# Design review: a minibinder for a family 28 glycosyl transferase domain

The target was a glycosyl transferase family 28 C-terminal domain-containing protein from Pseudomonadota.

Target sequence: MIFLTLGTQLPFDRLVQALDDVAKDLNETIYGQIGHGTYKPANFEADALLTPTEFSKRFEEARVIVGHAGIGTILSGIQAQKPLVLMARQAKHGEHRNDHQLATVSQVRKIDGVYIVEGADDLRSVLKSTELNPMQNAASKSRENLVTSLRNEIWEGRYSV

Starting binder sequence: SREERDARLRRILERALESASSKEDALQVMFAFSEQFLGSMEETDAFFDRQGIAELLRRFRGQ

The predicted pose of the binder on its target:
Amino acid sequence: MIFLTLGTQLPFDRLVQALDDVAKDLNETIYGQIGHGTYKPANFEADALLTPTEFSKRFEEARVIVGHAGIGTILSGIQAQKPLVLMARQAKHGEHRNDHQLATVSQVRKIDGVYIVEGADDLRSVLKSTELNPMQNAASKSRENLVTSLRNEIWEGRYSV
Amino acid sequence: SREERDARLRRILERALESASSKEDALQVMFAFSEQFLGSMEETDAFFDRQGIAELLRRFRGQ
Repeated sequence: MIFLTLGTQLPFDRLVQALDDVAKDLNETIYGQIGHGTYKPANFEADALLTPTEFSKRFEEARVIVGHAGIGTILSGIQAQKPLVLMARQAKHGEHRNDHQLATVSQVRKIDGVYIVEGADDLRSVLKSTELNPMQNAASKSRENLVTSLRNEIWEGRYSV
Repeated sequence: SREERDARLRRILERALESASSKEDALQVMFAFSEQFLGSMEETDAFFDRQGIAELLRRFRGQ
């Protein structure tokens, strides 16, 4: 199953349309969380929003995640150890106020399990592949150190947020 | 205010990132940070968009 997520209510019709075009050539089930865009996919089922439980279920069941290049999506892919196929929102297309997602792509494009696409053609090539690498969720001493520091500071009452 | 909360959270995150040895390690720190301080994927996206991911990861450029 291919899970499309935009991570937010913010529309991304260019990605939804690109996946809809690719879906004509696929036999694999596609499901989308697509927010409130104006483009309605014809070749796969989608909802605007999912509950956290429904989102986690779809994410866990997916063979591959197709999404925007948001950090929340990337971190979820690491946690679930999924291949991620990402398209960056661009200000020139009216998809975002800035180009921060292009900067995100430049930071993550060489990480195993991350596949960057710009349109339907490269999206098709990636999704037809049977050998997509998952993202790694390796142990991290820096992560462990952060968790330990937070417990100590919360327990001691030194931290207020 | 959101700005005051963001400033506090940014300081915590930057301190935690000081010990990260790679971009992949920094992403693990950001994941743990999001689990502790940010309640949803939507809030995580918004927070990091406001902070600027390229700026946060600047010292790992080229990895």

All structures and binding outcomes here were estimated by computation, and none was measured.

## Step 1

A variant swapping leucine 9 to tyrosine, aspartate 25 to tyrosine and methionine 41 to tryptophan was predicted to perform worse than the starting design, which remained the baseline. It could not be placed reliably on the target. Binder Leu9 had made no steady contact, but Asp25 had hydrogen-bonded to target Ser140 and Ser142, and binder Met41 had rested against target Phe55, Gly72 and Thr73. Bulky rings may have disrupted either site.

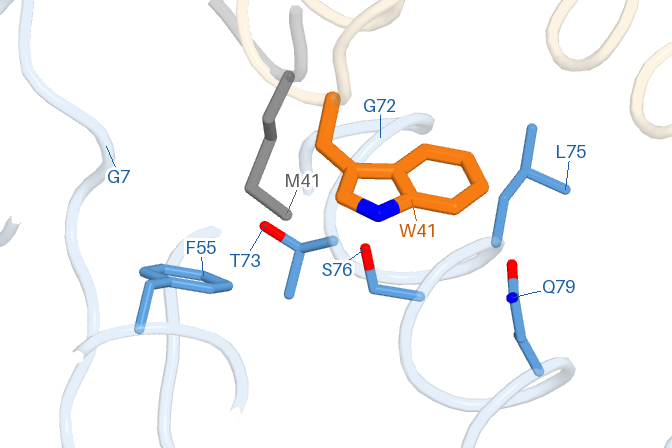
Methionine 41 (gray) to tryptophan (orange), with target residues including Phe55, Gly72 and Thr73 in blue. Here and below, any dashes link polar atoms that lie close in one sampled model; the text goes by what most predictions agree on, which may be fewer bonds.

## Step 2

For phenylalanine 31 to leucine, predicted binding improved, and the variant became the baseline. Both side chains reached from binder helix 2 to target Leu75 and Gln79, so the smaller leucine may simply have fitted better. Elsewhere, binder Ala54 gained packing with target Ala103, while binder Glu42 lost its packing with target Thr8.

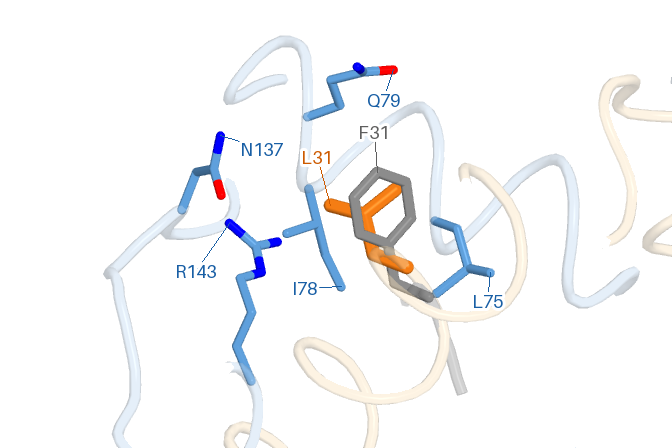
Phenylalanine 31 to leucine, near target Leu75, Ile78 and Gln79.

## Step 3

The bottom line on leucine 27 to glycine, threonine 44 to serine and alanine 54 to serine was poorer predicted binding, so the baseline stood. Leu27 in binder helix 2 had covered target Ile74, Leu75 and Ile78, whereas glycine only grazed Leu75. The two serines merely brushed target Gly72 and Ala103, and the binder shifted. Lost hydrophobic coverage was a plausible cause, though no swap was isolated.

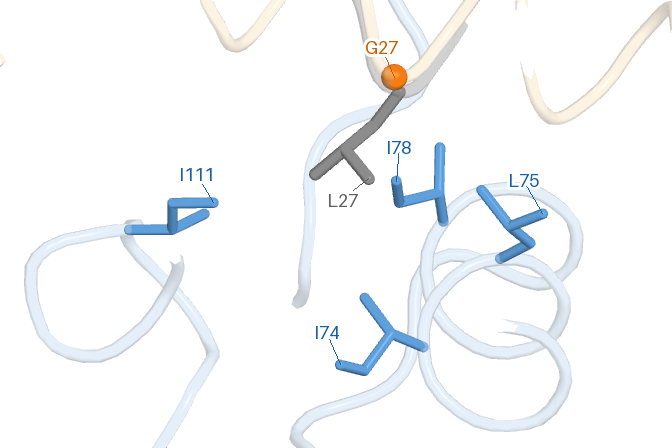
Leucine 27 to glycine, near target Ile74, Leu75 and Ile78.

## Step 4

The variant with lysine 23 to arginine, leucine 27 to lysine and aspartate 45 to threonine was predicted to perform far worse than the baseline, and gave no dependable complex. The swaps may have disturbed binder Lys23's hydrogen bonds to target Gln107, put charge against a hydrophobic patch, or cost binder Asp45 its bonds to the backbone of target Ile71 and Gly72.

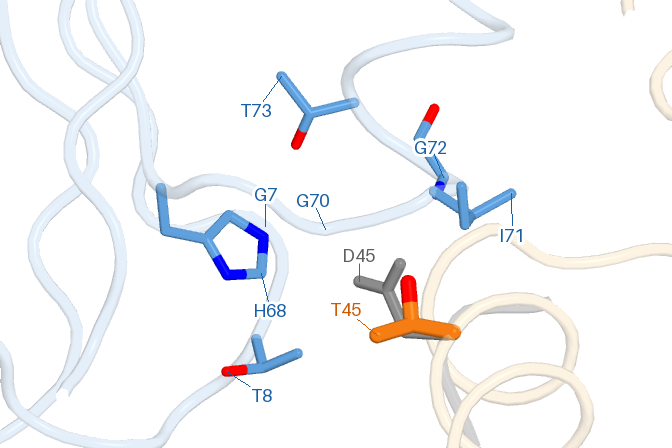
Aspartate 45 to threonine, overlaid on the earlier pose near target Ile71 and Gly72.

## Step 5

For glutamine 36 to arginine, predicted binding was essentially unchanged, and glutamine stayed. Either residue in binder helix 2 lay against target Leu150. Elsewhere, binder Met30 gained packing with target Ile71 and binder Arg15 formed a salt bridge with target Glu153, but binder Arg11 approached the like-charged target Arg158, perhaps offsetting those gains.

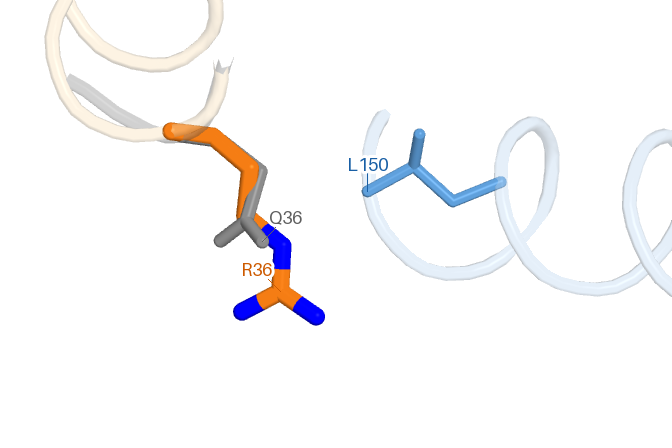
Glutamine 36 to arginine, beside target Leu150.

## Step 6

Swapping aspartate 45 to isoleucine came down to far poorer predicted binding, with no reliable placement. Asp45 in binder helix 3 had touched target Thr8 and hydrogen-bonded to the backbone of target Ile71 and Gly72, where a helix begins. Exposed amides at a helix start suit a carboxylate, and a hydrocarbon side chain probably left them unsatisfied.

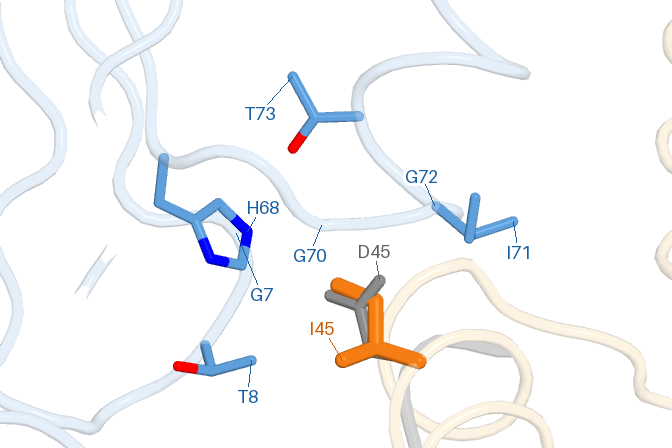
Aspartate 45 to isoleucine, overlaid on the earlier pose near target Thr8, Ile71 and Gly72.

## Step 7

Against the target, the aspartate 49 to methionine variant was predicted to perform far worse than the baseline. No trustworthy complex emerged. Asp49, a turn beyond Asp45 on binder helix 3, had hydrogen-bonded to target His100 through both backbone and side chain. Methionine presumably could not replace the polar side-chain contact.

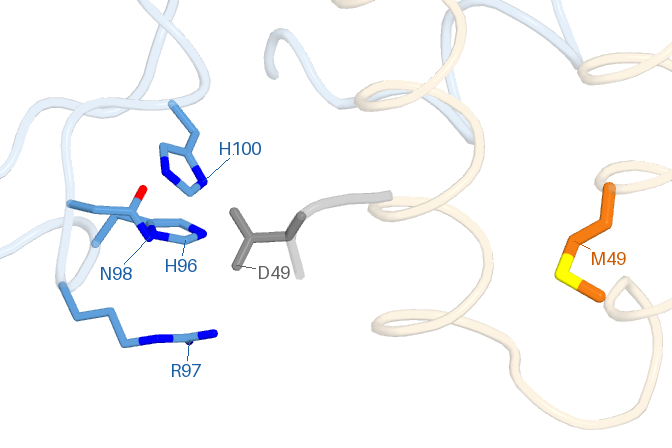
Aspartate 49 to methionine, overlaid on the earlier pose near target Asn98 and His100.

## Step 8

With aspartate 45 to leucine, computed binding weakened greatly, and the binder's position was again uncertain. Leucine lacks isoleucine's branch next to the backbone and suits helices better, so the shared outcome pointed to the missing carboxylate more than to shape.

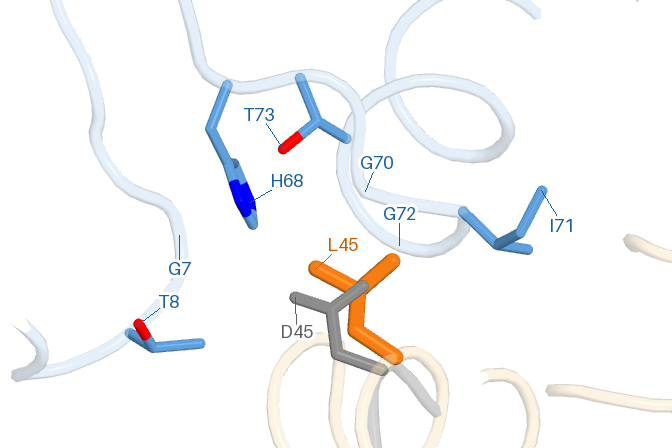
Aspartate 45 to leucine, overlaid on the earlier pose near target Gly70, Ile71 and Gly72.

## Step 9

The bottom line on arginine 61 to asparagine was improved predicted binding, and the swap joined the baseline. In the binder's terminal loop, arginine had lacked a steady partner, while asparagine lightly touched target Gln107. Binder Arg15 gained a salt bridge to target Glu153, and binder Leu27 lost packing with target Ile74. That bridge had also appeared in step 5 without net benefit, so the contacts did not clearly explain the gain.

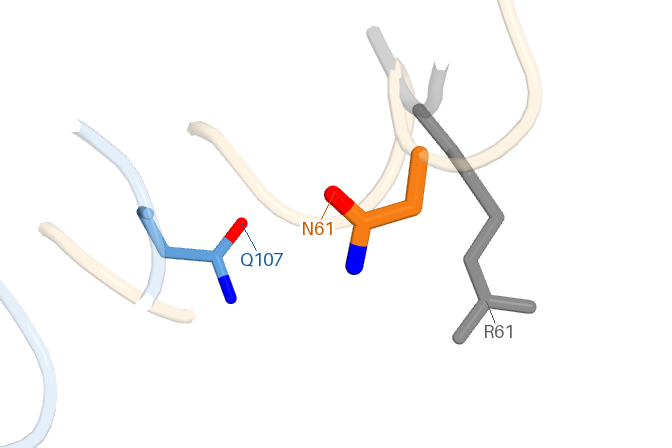
Arginine 61 to asparagine, beside target Gln107.

## Step 10

The variant combining glutamine 28 to lysine, phenylalanine 48 to valine and asparagine 61 to methionine performed far worse than the baseline in prediction, with no credible bound arrangement. Binder Gln28 had lain against target Arg143, which could repel lysine. Binder Phe48 had covered target Ile71, which valine might not reach. The three effects could not be separated.

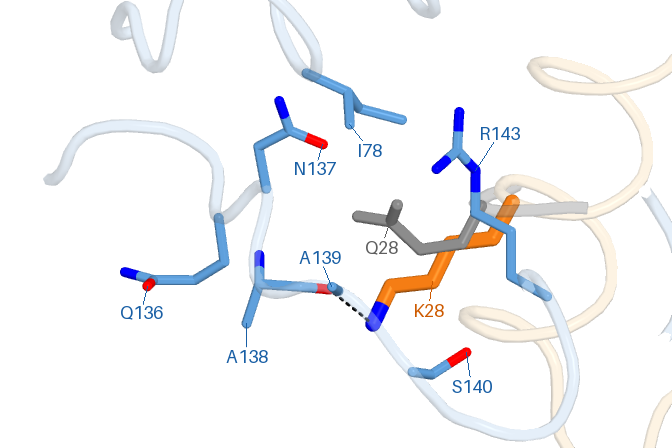
Glutamine 28 to lysine, near target Asn137 and Arg143.

## Step 11

For glutamate 24 to asparagine, modelled binding stayed about level, and the baseline was retained. Both residues in binder helix 2 only skimmed target Ile111, suggesting a peripheral position. New packing between binder Phe37 and target Val161 brought no evident advantage.

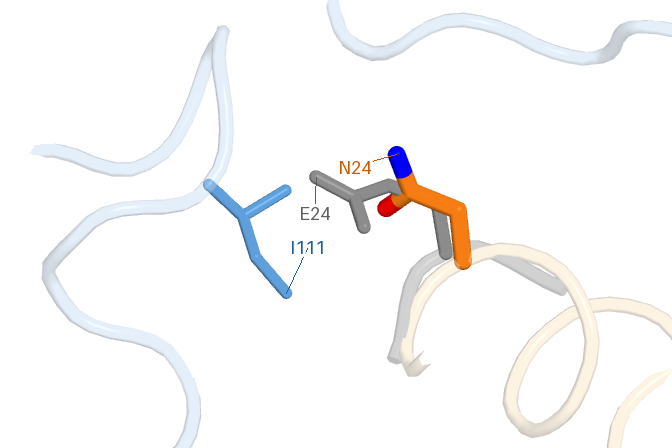
Glutamate 24 to asparagine, beside target Ile111.

## Step 12

The net result of lysine 23 to glutamine, alanine 54 to leucine and asparagine 61 to leucine was poorer predicted binding, and none was kept. Binder Gln23 preserved the hydrogen bond to target Gln107's backbone but lost the one to its side chain, and leaned on target Ile111 instead. Binder Leu54 only grazed target Ala103, where alanine had packed. These losses may have outweighed several new contacts, including that of binder Leu61 with target Gln107.

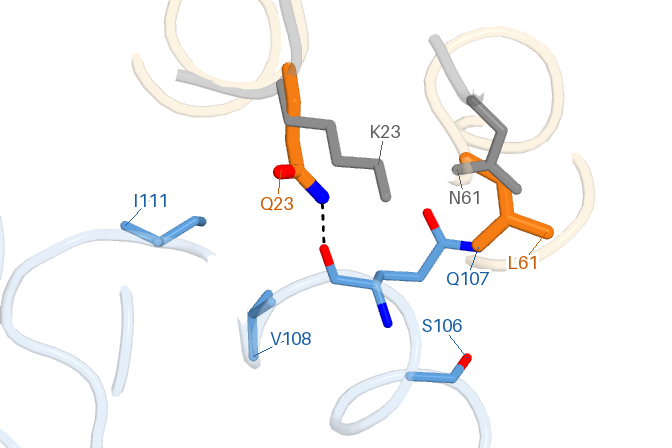
Lysine 23 to glutamine and asparagine 61 to leucine, near target Gln107 and Ile111.

## Step 13

The variant with glutamate 42 to aspartate, isoleucine 53 to alanine and arginine 58 to alanine was predicted to perform far better, and all three swaps entered the baseline. Glu42 in binder helix 3 had scarcely reached target Gly7. The shorter aspartate nestled against the target's Gly7 and Thr8 loop, hydrogen-bonding to the threonine's backbone and side chain.

In binder helix 4, Ala53 kept contact with target Ile71 but gave up Thr104, and position 58 stayed marginal. Binder Met30 and Thr44 gained packing with target Ile71, and binder Asn61 hydrogen-bonded to target Gln107. The new bonds to the loop offered an attractive explanation, but the alanines may also have allowed closer seating.

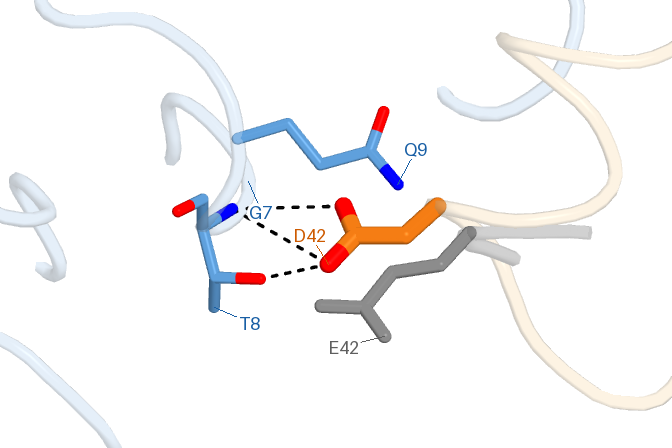
Glutamate 42 to aspartate, near target Gly7, Thr8 and Gln9.

## Step 14

With aspartate 45 to leucine on this newer baseline, predicted binding weakened greatly. Aspartate had hydrogen-bonded to target His68 and the backbone of Ile71 and Gly72. Leucine instead lay against target Phe55, Gly72 and Thr73 in a shifted complex, and binder helix 2 lost contacts with target Arg143, Ile71 and Leu75. Fresh packing apparently could not replace the polar anchor.

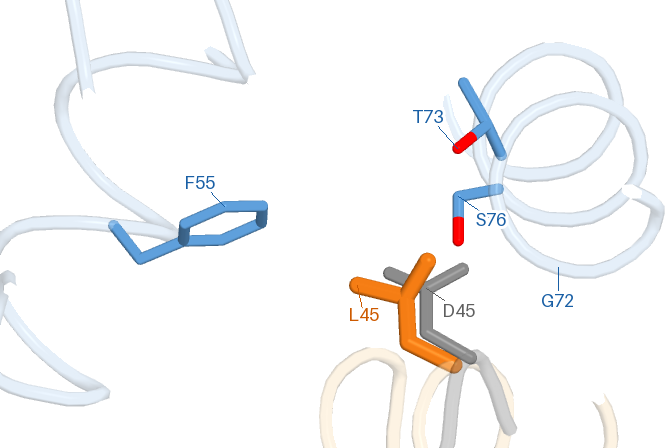
Aspartate 45 to leucine, with the old binder overlaid on the new pose near target Phe55, Gly72 and Thr73.

## Step 15

The bottom line on aspartate 49 to leucine was far poorer predicted binding, without a settled placement. Like methionine, leucine offered no equivalent of the carboxylate's hydrogen bond to target His100, which strengthened the inference that this bond mattered.

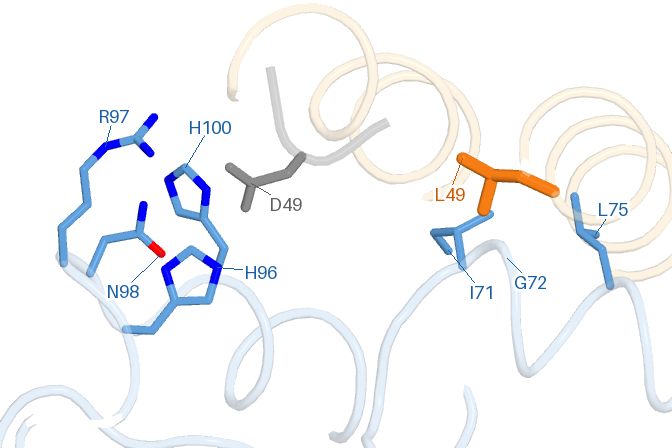
Aspartate 49 to leucine, overlaid on the earlier pose near target His96, Asn98 and His100.

## Step 16

Against the target, the glutamine 28 to glutamate variant was predicted to perform on par with the baseline and was not adopted. This position in binder helix 2 traded hydrogen bonds with target Asn137 and Arg143 for a salt bridge to that arginine, seemingly an even exchange.

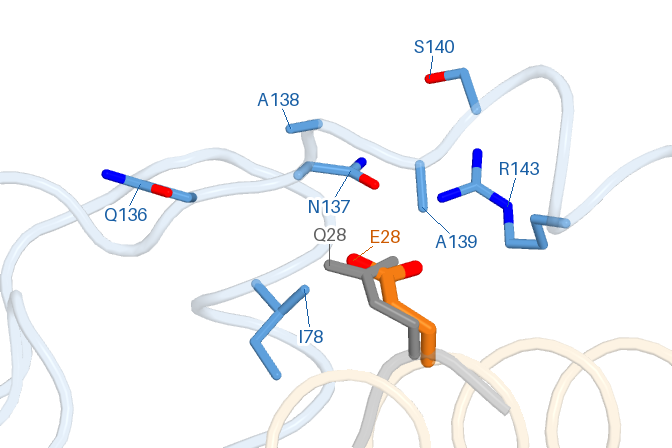
Glutamine 28 to glutamate, near target Asn137 and Arg143.

## Step 17

For serine 19 to aspartate, computed binding was about unchanged, so serine stayed. Ser19 in binder helix 1 had brushed target Leu146, whereas aspartate made a backbone hydrogen bond to target Ser142 and a side-chain one to Asn145. The cost of stripping water from the charge may have cancelled their value.

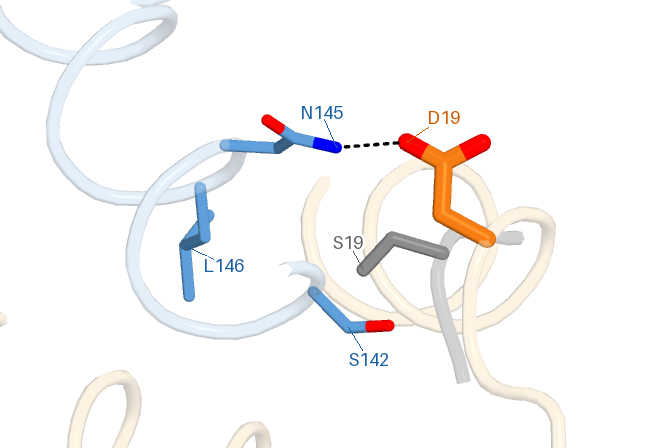
Serine 19 to aspartate, near target Ser142, Asn145 and Leu146.

## Step 18

Swapping threonine 44 to valine left predicted binding essentially unaffected, and the baseline held. These similarly shaped residues in binder helix 3 both met target Ile71 and Gly72, suggesting that the hydroxyl contributed little.

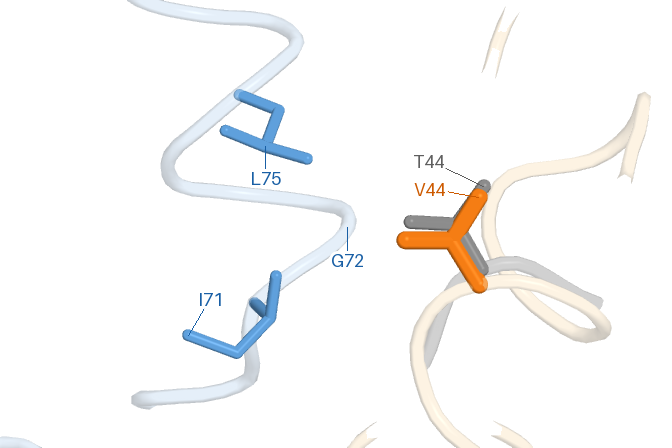
Threonine 44 to valine, near target Ile71, Gly72 and Leu75.

## The best design

The step 13 design ranked highest, with predicted binding far better than the start. It carried forward Leu31, Asp42, Ala53, Ala58 and Asn61.

Final binder sequence: SREERDARLRRILERALESASSKEDALQVMLAFSEQFLGSMDETDAFFDRQGAAELLARFNGQ

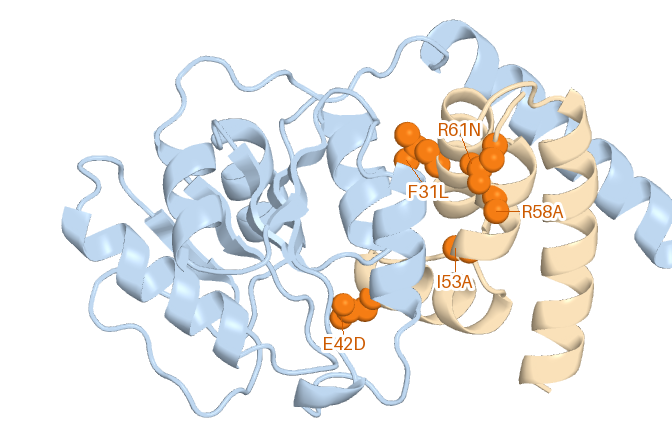
The final complex, with the target pale blue, the binder pale orange and side chains that differ from the start as orange spheres.

## What this target wants

The predictions most clearly favored two aspartates on binder helix 3: Asp45 against target His68 and the Ile71 and Gly72 backbone, and Asp49 against target His100. A third, binder Asp42 at target Thr8, belonged to the largest gain, although it arrived together with alanines at 53 and 58.

Around these polar anchors, the favored designs kept hydrophobic cover, with binder Leu27, Met30, Leu31 and Phe48 along the target helix from Ile71 to Gln79, and binder Met41 by target Phe55. Leucine was preferred to phenylalanine at 31. Binder Lys23 and Asn61 supplied hydrogen bonds to target Gln107, and either glutamine or glutamate at binder position 28 suited target Arg143. Binder positions 19, 24, 36 and 44 tolerated their single swaps without gain.

Above all, the predictions argued against hydrophobic replacements at binder positions 45 and 49. Glycine or lysine at 27, lysine at 28 and large aromatics at 25 or 41 also looked risky, but that evidence came only from combined swaps.